# Designing a minibinder against a DUF1579 domain-containing protein

The target was a DUF1579 domain-containing protein from Photobacterium chitinilyticum.

Target sequence: MSADNTLLEPLQGCWQGRAIKTPRGPLPYSICFELQNDNTLYGVADLNVSHHHWRFYLEEDMNQLSFISTFAGNETPLYLSTSQVGSDHLTFSTVDGQYLQVQVQQQKEGYRFTIKVKGKELSETHQGIYAFITT

Starting binder sequence: MSKDEYIFKKMVLFENADMVVEGWEELVKAFKEAKDNPKIDKEELQEWKEDLIEIIEDLQEIMEELKDDPEVKKLNKKLGLRKHLKEMLEELRQ

Modelled complex:
Amino acid sequence: MSADNTLLEPLQGCWQGRAIKTPRGPLPYSICFELQNDNTLYGVADLNVSHHHWRFYLEEDMNQLSFISTFAGNETPLYLSTSQVGSDHLTFSTVDGQYLQVQVQQQKEGYRFTIKVKGKELSETHQGIYAFITT
Amino acid sequence: MSKDEYIFKKMVLFENADMVVEGWEELVKAFKEAKDNPKIDKEELQEWKEDLIEIIEDLQEIMEELKDDPEVKKLNKKLGLRKHLKEMLEELRQ
Repeated sequence: MSADNTLLEPLQGCWQGRAIKTPRGPLPYSICFELQNDNTLYGVADLNVSHHHWRFYLEEDMNQLSFISTFAGNETPLYLSTSQVGSDHLTFSTVDGQYLQVQVQQQKEGYRFTIKVKGKELSETHQGIYAFITT
Repeated sequence: MSKDEYIFKKMVLFENADMVVEGWEELVKAFKEAKDNPKIDKEELQEWKEDLIEIIEDLQEIMEELKDDPEVKKLNKKLGLRKHLKEMLEELRQ
């Protein structure tokens, strides 16, 4: 079992969280992760007009994250691969030169997911910060 | 634009569309009330205003970049999103 799997497996279960930066300030963000087929942590968050689908693929030698926001029938996910591993965090990045990065950081009482956009086309205010607290 | 960038920008646009259209009246009301309230920290108000301007400008740019996408065209036709974004910027920059 890789160090990535050890950090990610405690995500199983239900979390009360927040999407911290939006035009209206923090918004509720509840999600439950379930382990499927012994190799995929799957969570869905309901955001009114869309659903966020998070899949962490727990591979022995490679971890991948897929993310999709479903809107108007959109079924195309983003795929990110592990690009950095720390003692309490993982960073996933897109293949196209690291345009998008998702950091998953374990904290004392939960997790913090940070979405960063690299490049001049989006401001830092479209970066997502999600805090998940045990329920 | 890369495929990953296109997909992400489309997600950003659609997730923020309803907050821009439906939240605009509440936002304008909140700014008017805060502007006249002597107890409100003017520096925090300015930071909030600058953050909103940045968000609206980013959404305008995404709308232009994705202008040929059929779903984006339909979204704009349904909500008047381009018009609302322009009006919001004009109001916030006064």

Every structure and every effect on binding described here came from computation, not from experiment.

## The strand face and the binder's helices

Trial 1 made the changes E15H/L52M in the starting design, which served as the first baseline. E15, in the binder's helix 1, hydrogen-bonded to the target's strand residues H52 and S69, while L52, in helix 2, rested against the target's loop residue P23. The variant ranked lower and could not be placed reliably on the target. Histidine can form hydrogen bonds, but it probably lacked the reach and charge of glutamate, although the methionine may also have contributed.

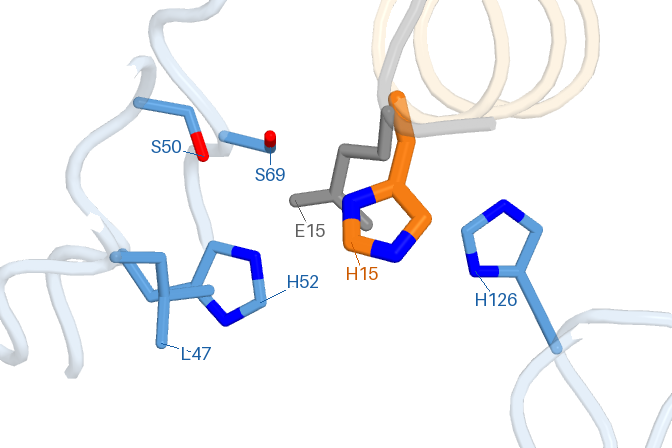
E15H is shown near target L47, S50, H52, S69 and H126, with the old side chain gray, the new one orange and target residues blue. Dashes in these pictures mark polar contacts in a single prediction; the text goes by what most predictions agree on, which may be fewer bonds.

Trial 2 tested E65Q, at a helix 2 position with no lasting contact with the target. The change was predicted to be neutral, and the baseline stayed. Glutamine made no lasting contact either, which suggested that the charge here mattered little.

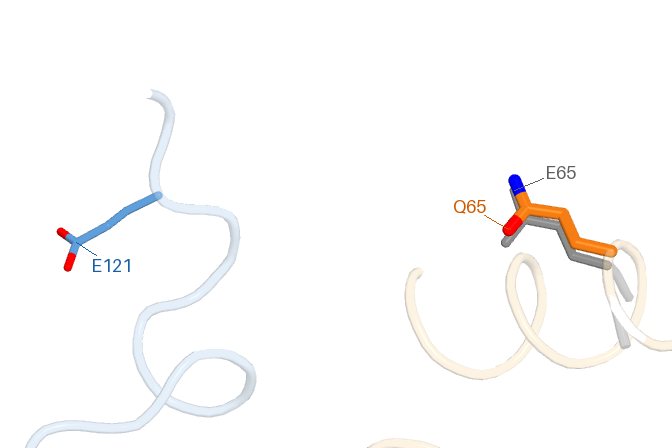
E65Q is shown with target E121.

Trial 3 combined D4R/E54S. The binder's D4, near the start of helix 1, lay against target L78 and T94, whereas E54 only grazed target S123. The pair was predicted to destabilize the complex severely, and no dependable binding pose emerged. D4R was the likelier cause, since it put a long, positive side chain where a short one had been packed, but the two changes were not separated.

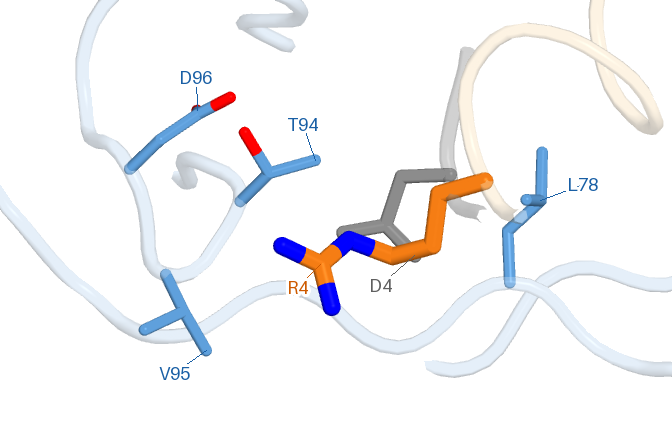
D4R is shown with target L78, T94, V95 and D96.

In trial 4, I7D replaced a helix 1 isoleucine that packed against target T76 and L78. By the model, the variant was less likely to bind, and its placement became uncertain. Aspartate offers little nonpolar surface and is costly to strip of water, so it probably made a poor neighbor for the target's leucine.

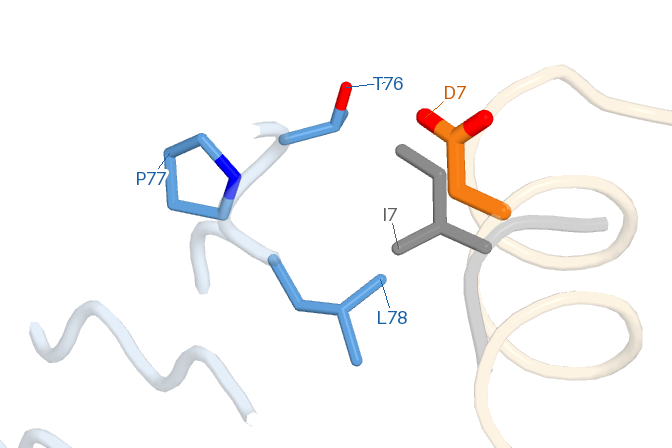
I7D is shown with target T76, P77 and L78.

Trial 5 made the single change E15L, at the glutamate that hydrogen-bonded to target H52 and S69. The modelled interface deteriorated sharply, with no well-defined pose remaining. Leucine suits a helix but its side chain cannot hydrogen-bond, so the likely cost was leaving these polar target groups without their partner.

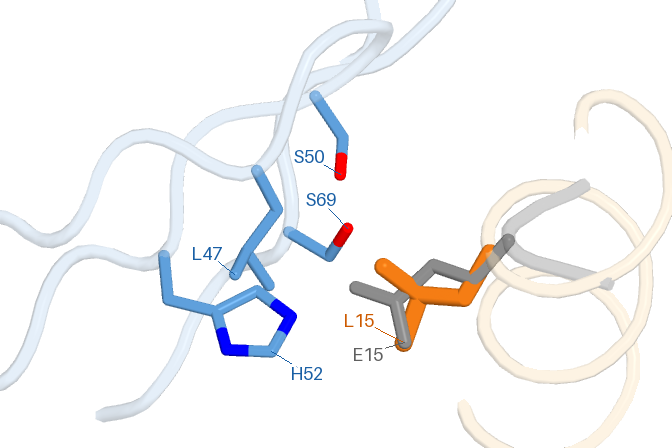
E15L is shown with the variant laid onto the earlier design's pose, near target L47, S50, H52 and S69.

## Along helix 1 and the flank of helix 2

Trial 6 introduced D18W/L59Y. The binder's D18 sat against the target's loop residue V49, and L59, in helix 2, brushed target H126. Together the changes were predicted to be deleterious, and the model found no convincing arrangement of the chains. Either large ring might have crowded the interface or the binder's own helices, but the contacts did not reveal the cause.

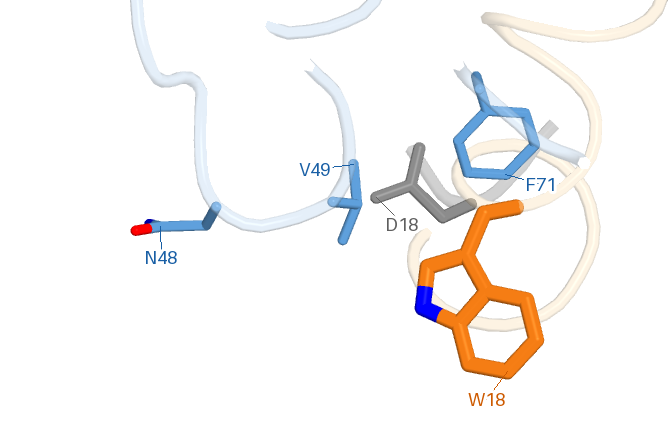
D18W is shown with target N48, V49 and F71.

Trial 7 paired E15V/E54Q, changing the binder's partner for target H52 and S69 along with the residue that skimmed target S123. This design ranked far lower and had no reliable pose. Like histidine and leucine before it, valine removed the carboxylate at position 15, which was the simplest explanation for all three results. Its branched shape is also less favorable in a helix.

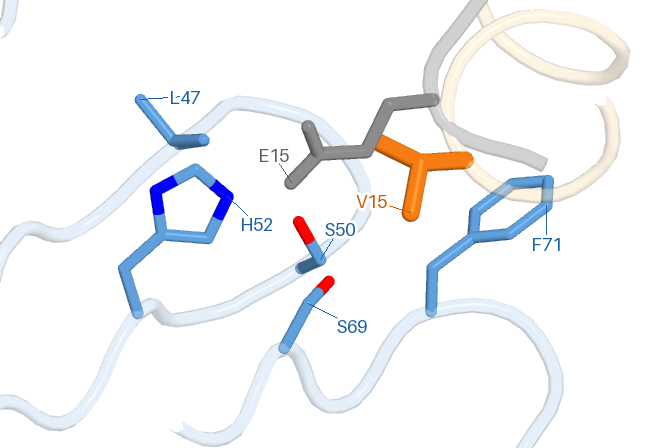
E15V is shown with target L47, S50, H52, S69 and F71.

Trial 8 tested K9R/M11T in helix 1. K9 formed a salt bridge with target E121, and M11 lay across target F67, I68, S69 and L78. The changes were predicted to destabilize the complex, and the binder's position was left unresolved. Arginine kept the positive charge, so suspicion fell mainly on threonine, which is too short and polar to cover the surface that methionine had covered. Neither change was tested alone.

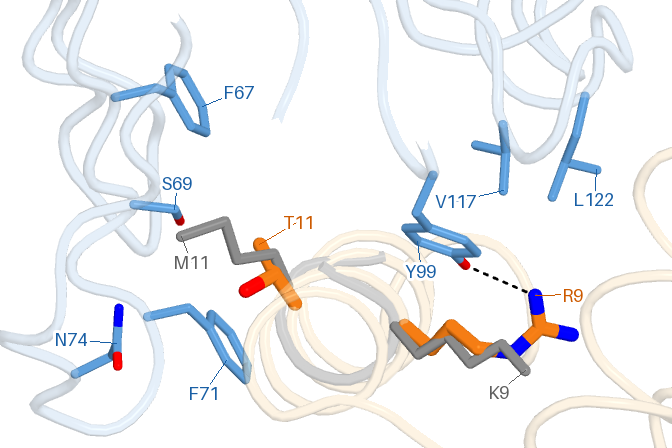
M11T and K9R are shown with target F67, S69, F71, N74, Y99, V117 and L122.

Trial 9 made the changes F8Q/M11Q. The binder's F8 nestled among target L78, Y99, L100, V117 and L122, adjoining the patch around F67 covered by M11. The model judged this variant much less likely to bind and gave it no trustworthy pose. Glutamine is about as long as methionine, so the result suggested that length was not enough and that this largely hydrophobic surface needed nonpolar partners. The share of each change remained unknown.

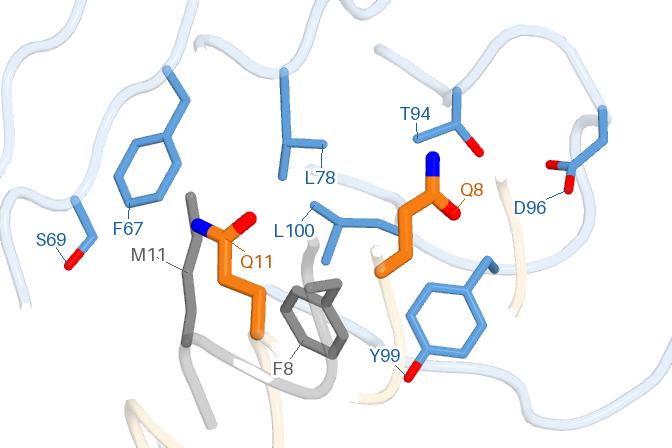
F8Q and M11Q are shown with target F67, S69, L78, T94, D96, Y99 and L100.

Trial 10 tried E54Q/I62V in helix 2, where E54 lightly touched target S123 and I62 packed against target L122. The design ranked about level with the baseline, which was still the starting sequence. Q54 just reached target H126, and the shorter V62 made no persistent contact. This flank therefore seemed to contribute little, and the tolerance of E54Q pointed further toward E15V as the cause of the drop in trial 7.

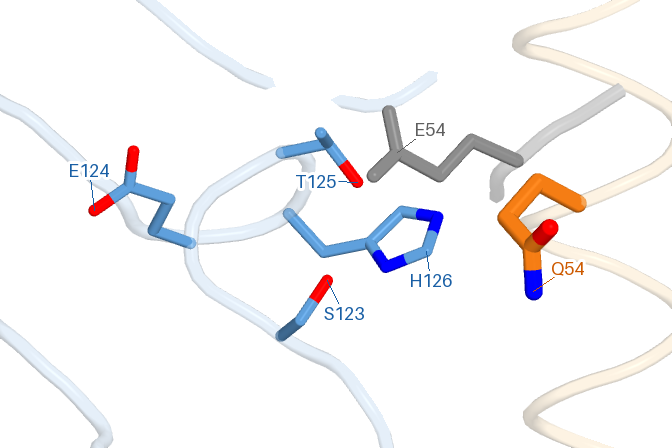
E54Q is shown with target S123, E124, T125 and H126.

## The target's loops and the binder's outlying positions

Trial 11 combined D18Y/W48R. The binder's D18 packed against target V49, while W48, in helix 2, made only glancing contact with target P23. The modelled interface improved, and this design became the baseline. Y18 now lay against target F71, and R48 against target P26. Elsewhere, binder N16 and V20 met target P23, and the backbone of binder M19 hydrogen-bonded to target R24. Closer engagement of this proline-containing loop may have explained the gain, though neither change could be credited alone.

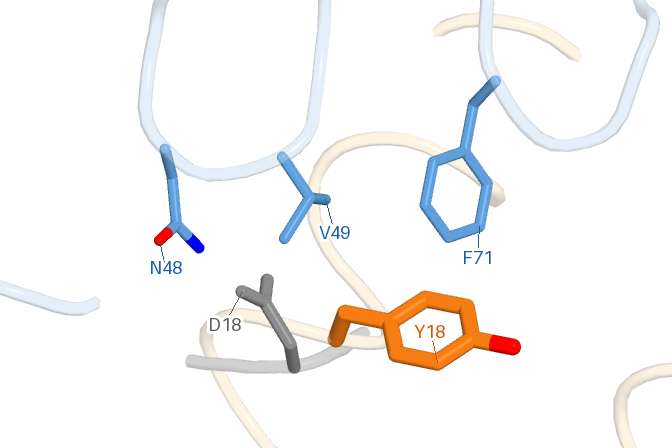
D18Y is shown with target N48, V49 and F71.

Trial 12 repeated E15L on the new baseline, in which E15 packed against target S50 and H52 and hydrogen-bonded to H52 and S69. The change was predicted to be strongly deleterious, and the pose again became uncertain. The added loop contacts apparently could not make up for the missing hydrogen bonds.

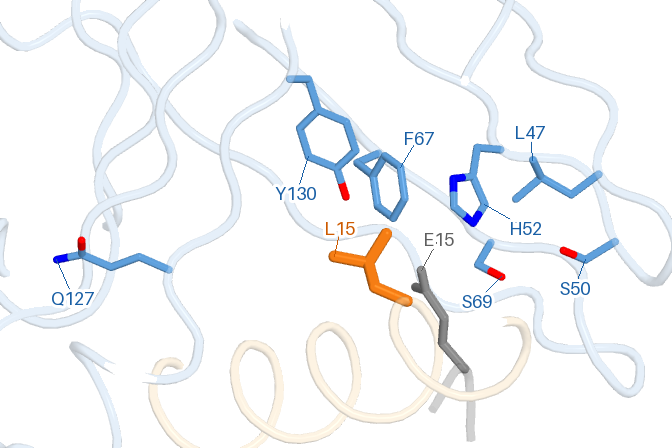
E15L is shown with target L47, S50, H52, F67, S69, Q127 and Y130.

Trial 13 made the change D36E, at a helix 1 position without regular target contact. It was predicted to stabilize the complex and was carried into the baseline. E36 also stayed clear of the target, but other contacts shifted. Binder E22 packed against target R24, binder E26 formed a salt bridge with that arginine, and binder V12 met target H126. Meanwhile, backbone hydrogen bonds linking binder M19 and E22 with R24 disappeared, as did the contact of binder I55 with target T22. Glutamate favors helices more than aspartate does, so a small adjustment of helix 1 was a possible indirect cause.

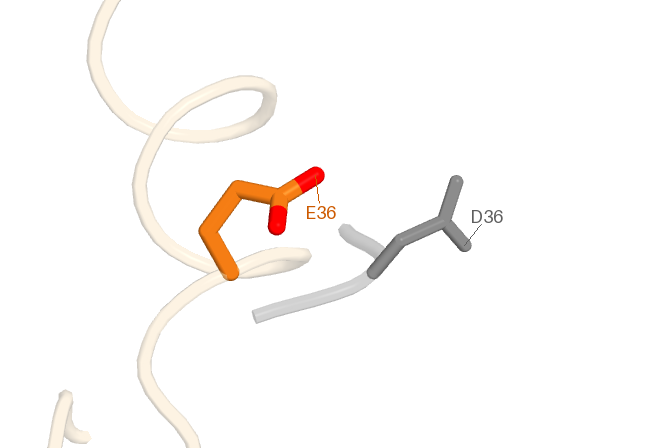
D36E is shown with the old binder laid onto the new pose, and no target residue is close enough to be drawn.

Trial 14 tested E71N in the binder's helix 3, another position with no sustained target contact. The variant ranked far below the baseline. N71 did not engage the target either. The backbone hydrogen bond from binder M19 to target R24 returned, along with the contact of binder I55 with target T22, while binder D4, V12 and E22 lost their packing on target D96, H126 and R24, respectively. These shifts did not readily explain so large a drop. Asparagine is a poor helix former and may have disturbed the binder's fold.

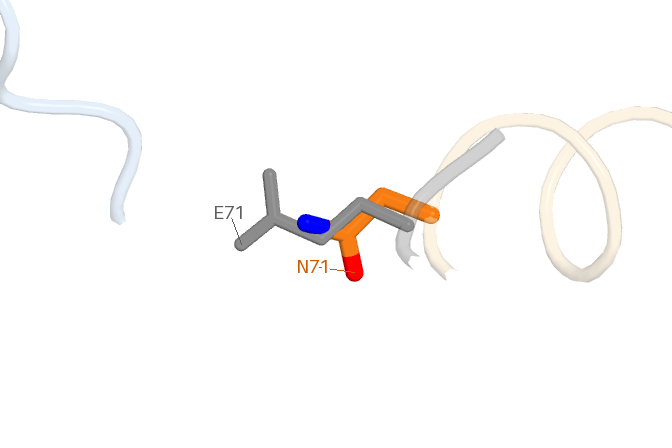
E71N is shown, with no target residue close enough to be drawn.

Trial 15 introduced M19L/V28I in helix 1. M19 packed against target P23, R24 and N48, whereas V28 had no stable target contact. By the model, this design was far less likely to bind. L19 kept P23 and R24 and made a backbone hydrogen bond to R24, but lost N48, and I28 remained out of contact. Binder E15 gained packing on target H52 and binder I55 on target T22. However, binder E22 lost its packing and salt bridge with R24, and binder D4 slipped from target D96. The weaker hold on the arginine may have mattered, but could not be assigned to either change.

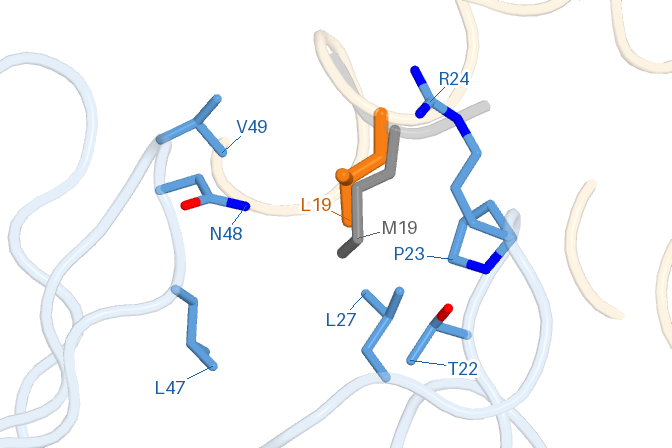
M19L is shown with target T22, P23, R24, L27, L47, N48 and V49.

Trial 16 combined Y18E/M19L. In the baseline, Y18 no longer held a consistent target contact, and M19 still lay against target P23, R24 and N48. The pair was predicted to be beneficial and became the new baseline. E18 made no lasting contact, while L19 packed against P23 and R24. Binder E15 gained a hydrogen bond to target S50 and packing on V49, and binder K10 met target F71, although binder M11 lost target I68, P77 and L78. A slight reseating of helix 1 may have favored the polar network around E15. Since M19L appeared in both this trial and trial 15, the contrast implicated the accompanying changes, or their interplay with leucine.

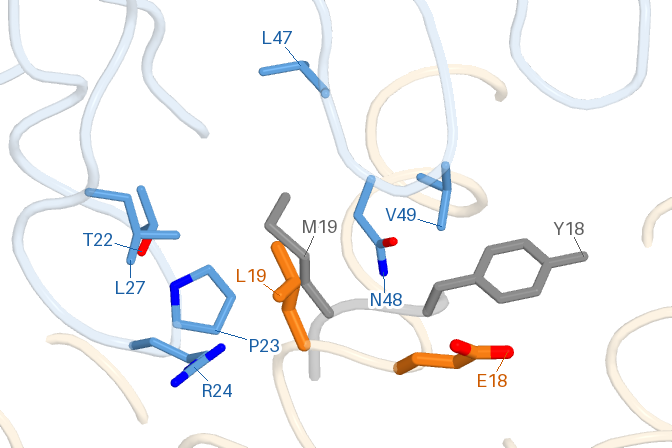
M19L and Y18E are shown with target T22, P23, R24, L27, L47, N48 and V49.

## The interface as a whole

The design from trial 16 was the best overall. It carried D18E/M19L/D36E/W48R relative to the start, ranked far higher, and had a confidently predicted interface.

Final binder sequence: MSKDEYIFKKMVLFENAELVVEGWEELVKAFKEAKENPKIDKEELQERKEDLIEIIEDLQEIMEELKDDPEVKKLNKKLGLRKHLKEMLEELRQ

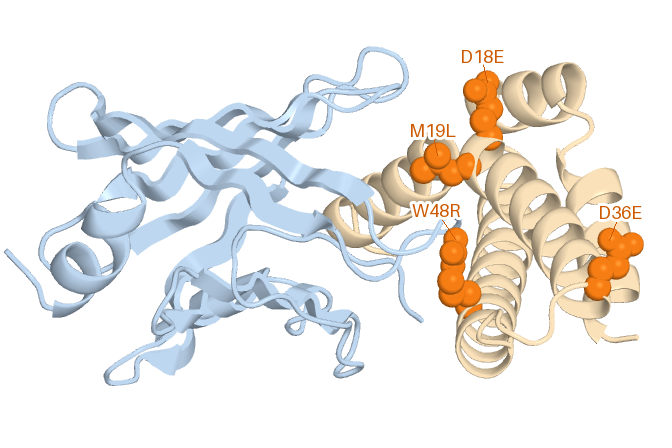
The whole final complex is shown with the target pale blue, the binder pale orange and the side chains that differ from the start as orange spheres.

The predictions favored an interface carried mainly by one face of helix 1. Its clearest requirement was glutamate at binder position 15, which in the final model hydrogen-bonded to target S50, H52 and S69. Beside it, they favored nonpolar side chains: I7 against target F71, T76 and L78, F8 against L78, Y99, L100 and V117, and M11 against F67, S69 and F71. The evidence for F8 and M11 came from paired changes. Binder F14 also covered target F71 and A72, but was never varied.

At the target loop from K21 to R24, the favored design combined packing with complementary charge. Binder N16, L19, V20, L52 and I55 gathered around target P23. Binder E22 and E26 formed salt bridges with R24, and binder R48 hydrogen-bonded to that residue's backbone. Binder E54 paired with target K21, although glutamine had been tolerated at position 54 in an earlier background.

The predictions argued against replacing E15, against short or polar side chains on the hydrophobic face, and more tentatively against arginine at binder position 4. Binder positions 62 and 65 tolerated conservative changes, but lack of contact was no guarantee of tolerance. At binder positions 36 and 71, both away from the target, the predictions favored helix-friendly glutamate over the shorter aspartate or asparagine.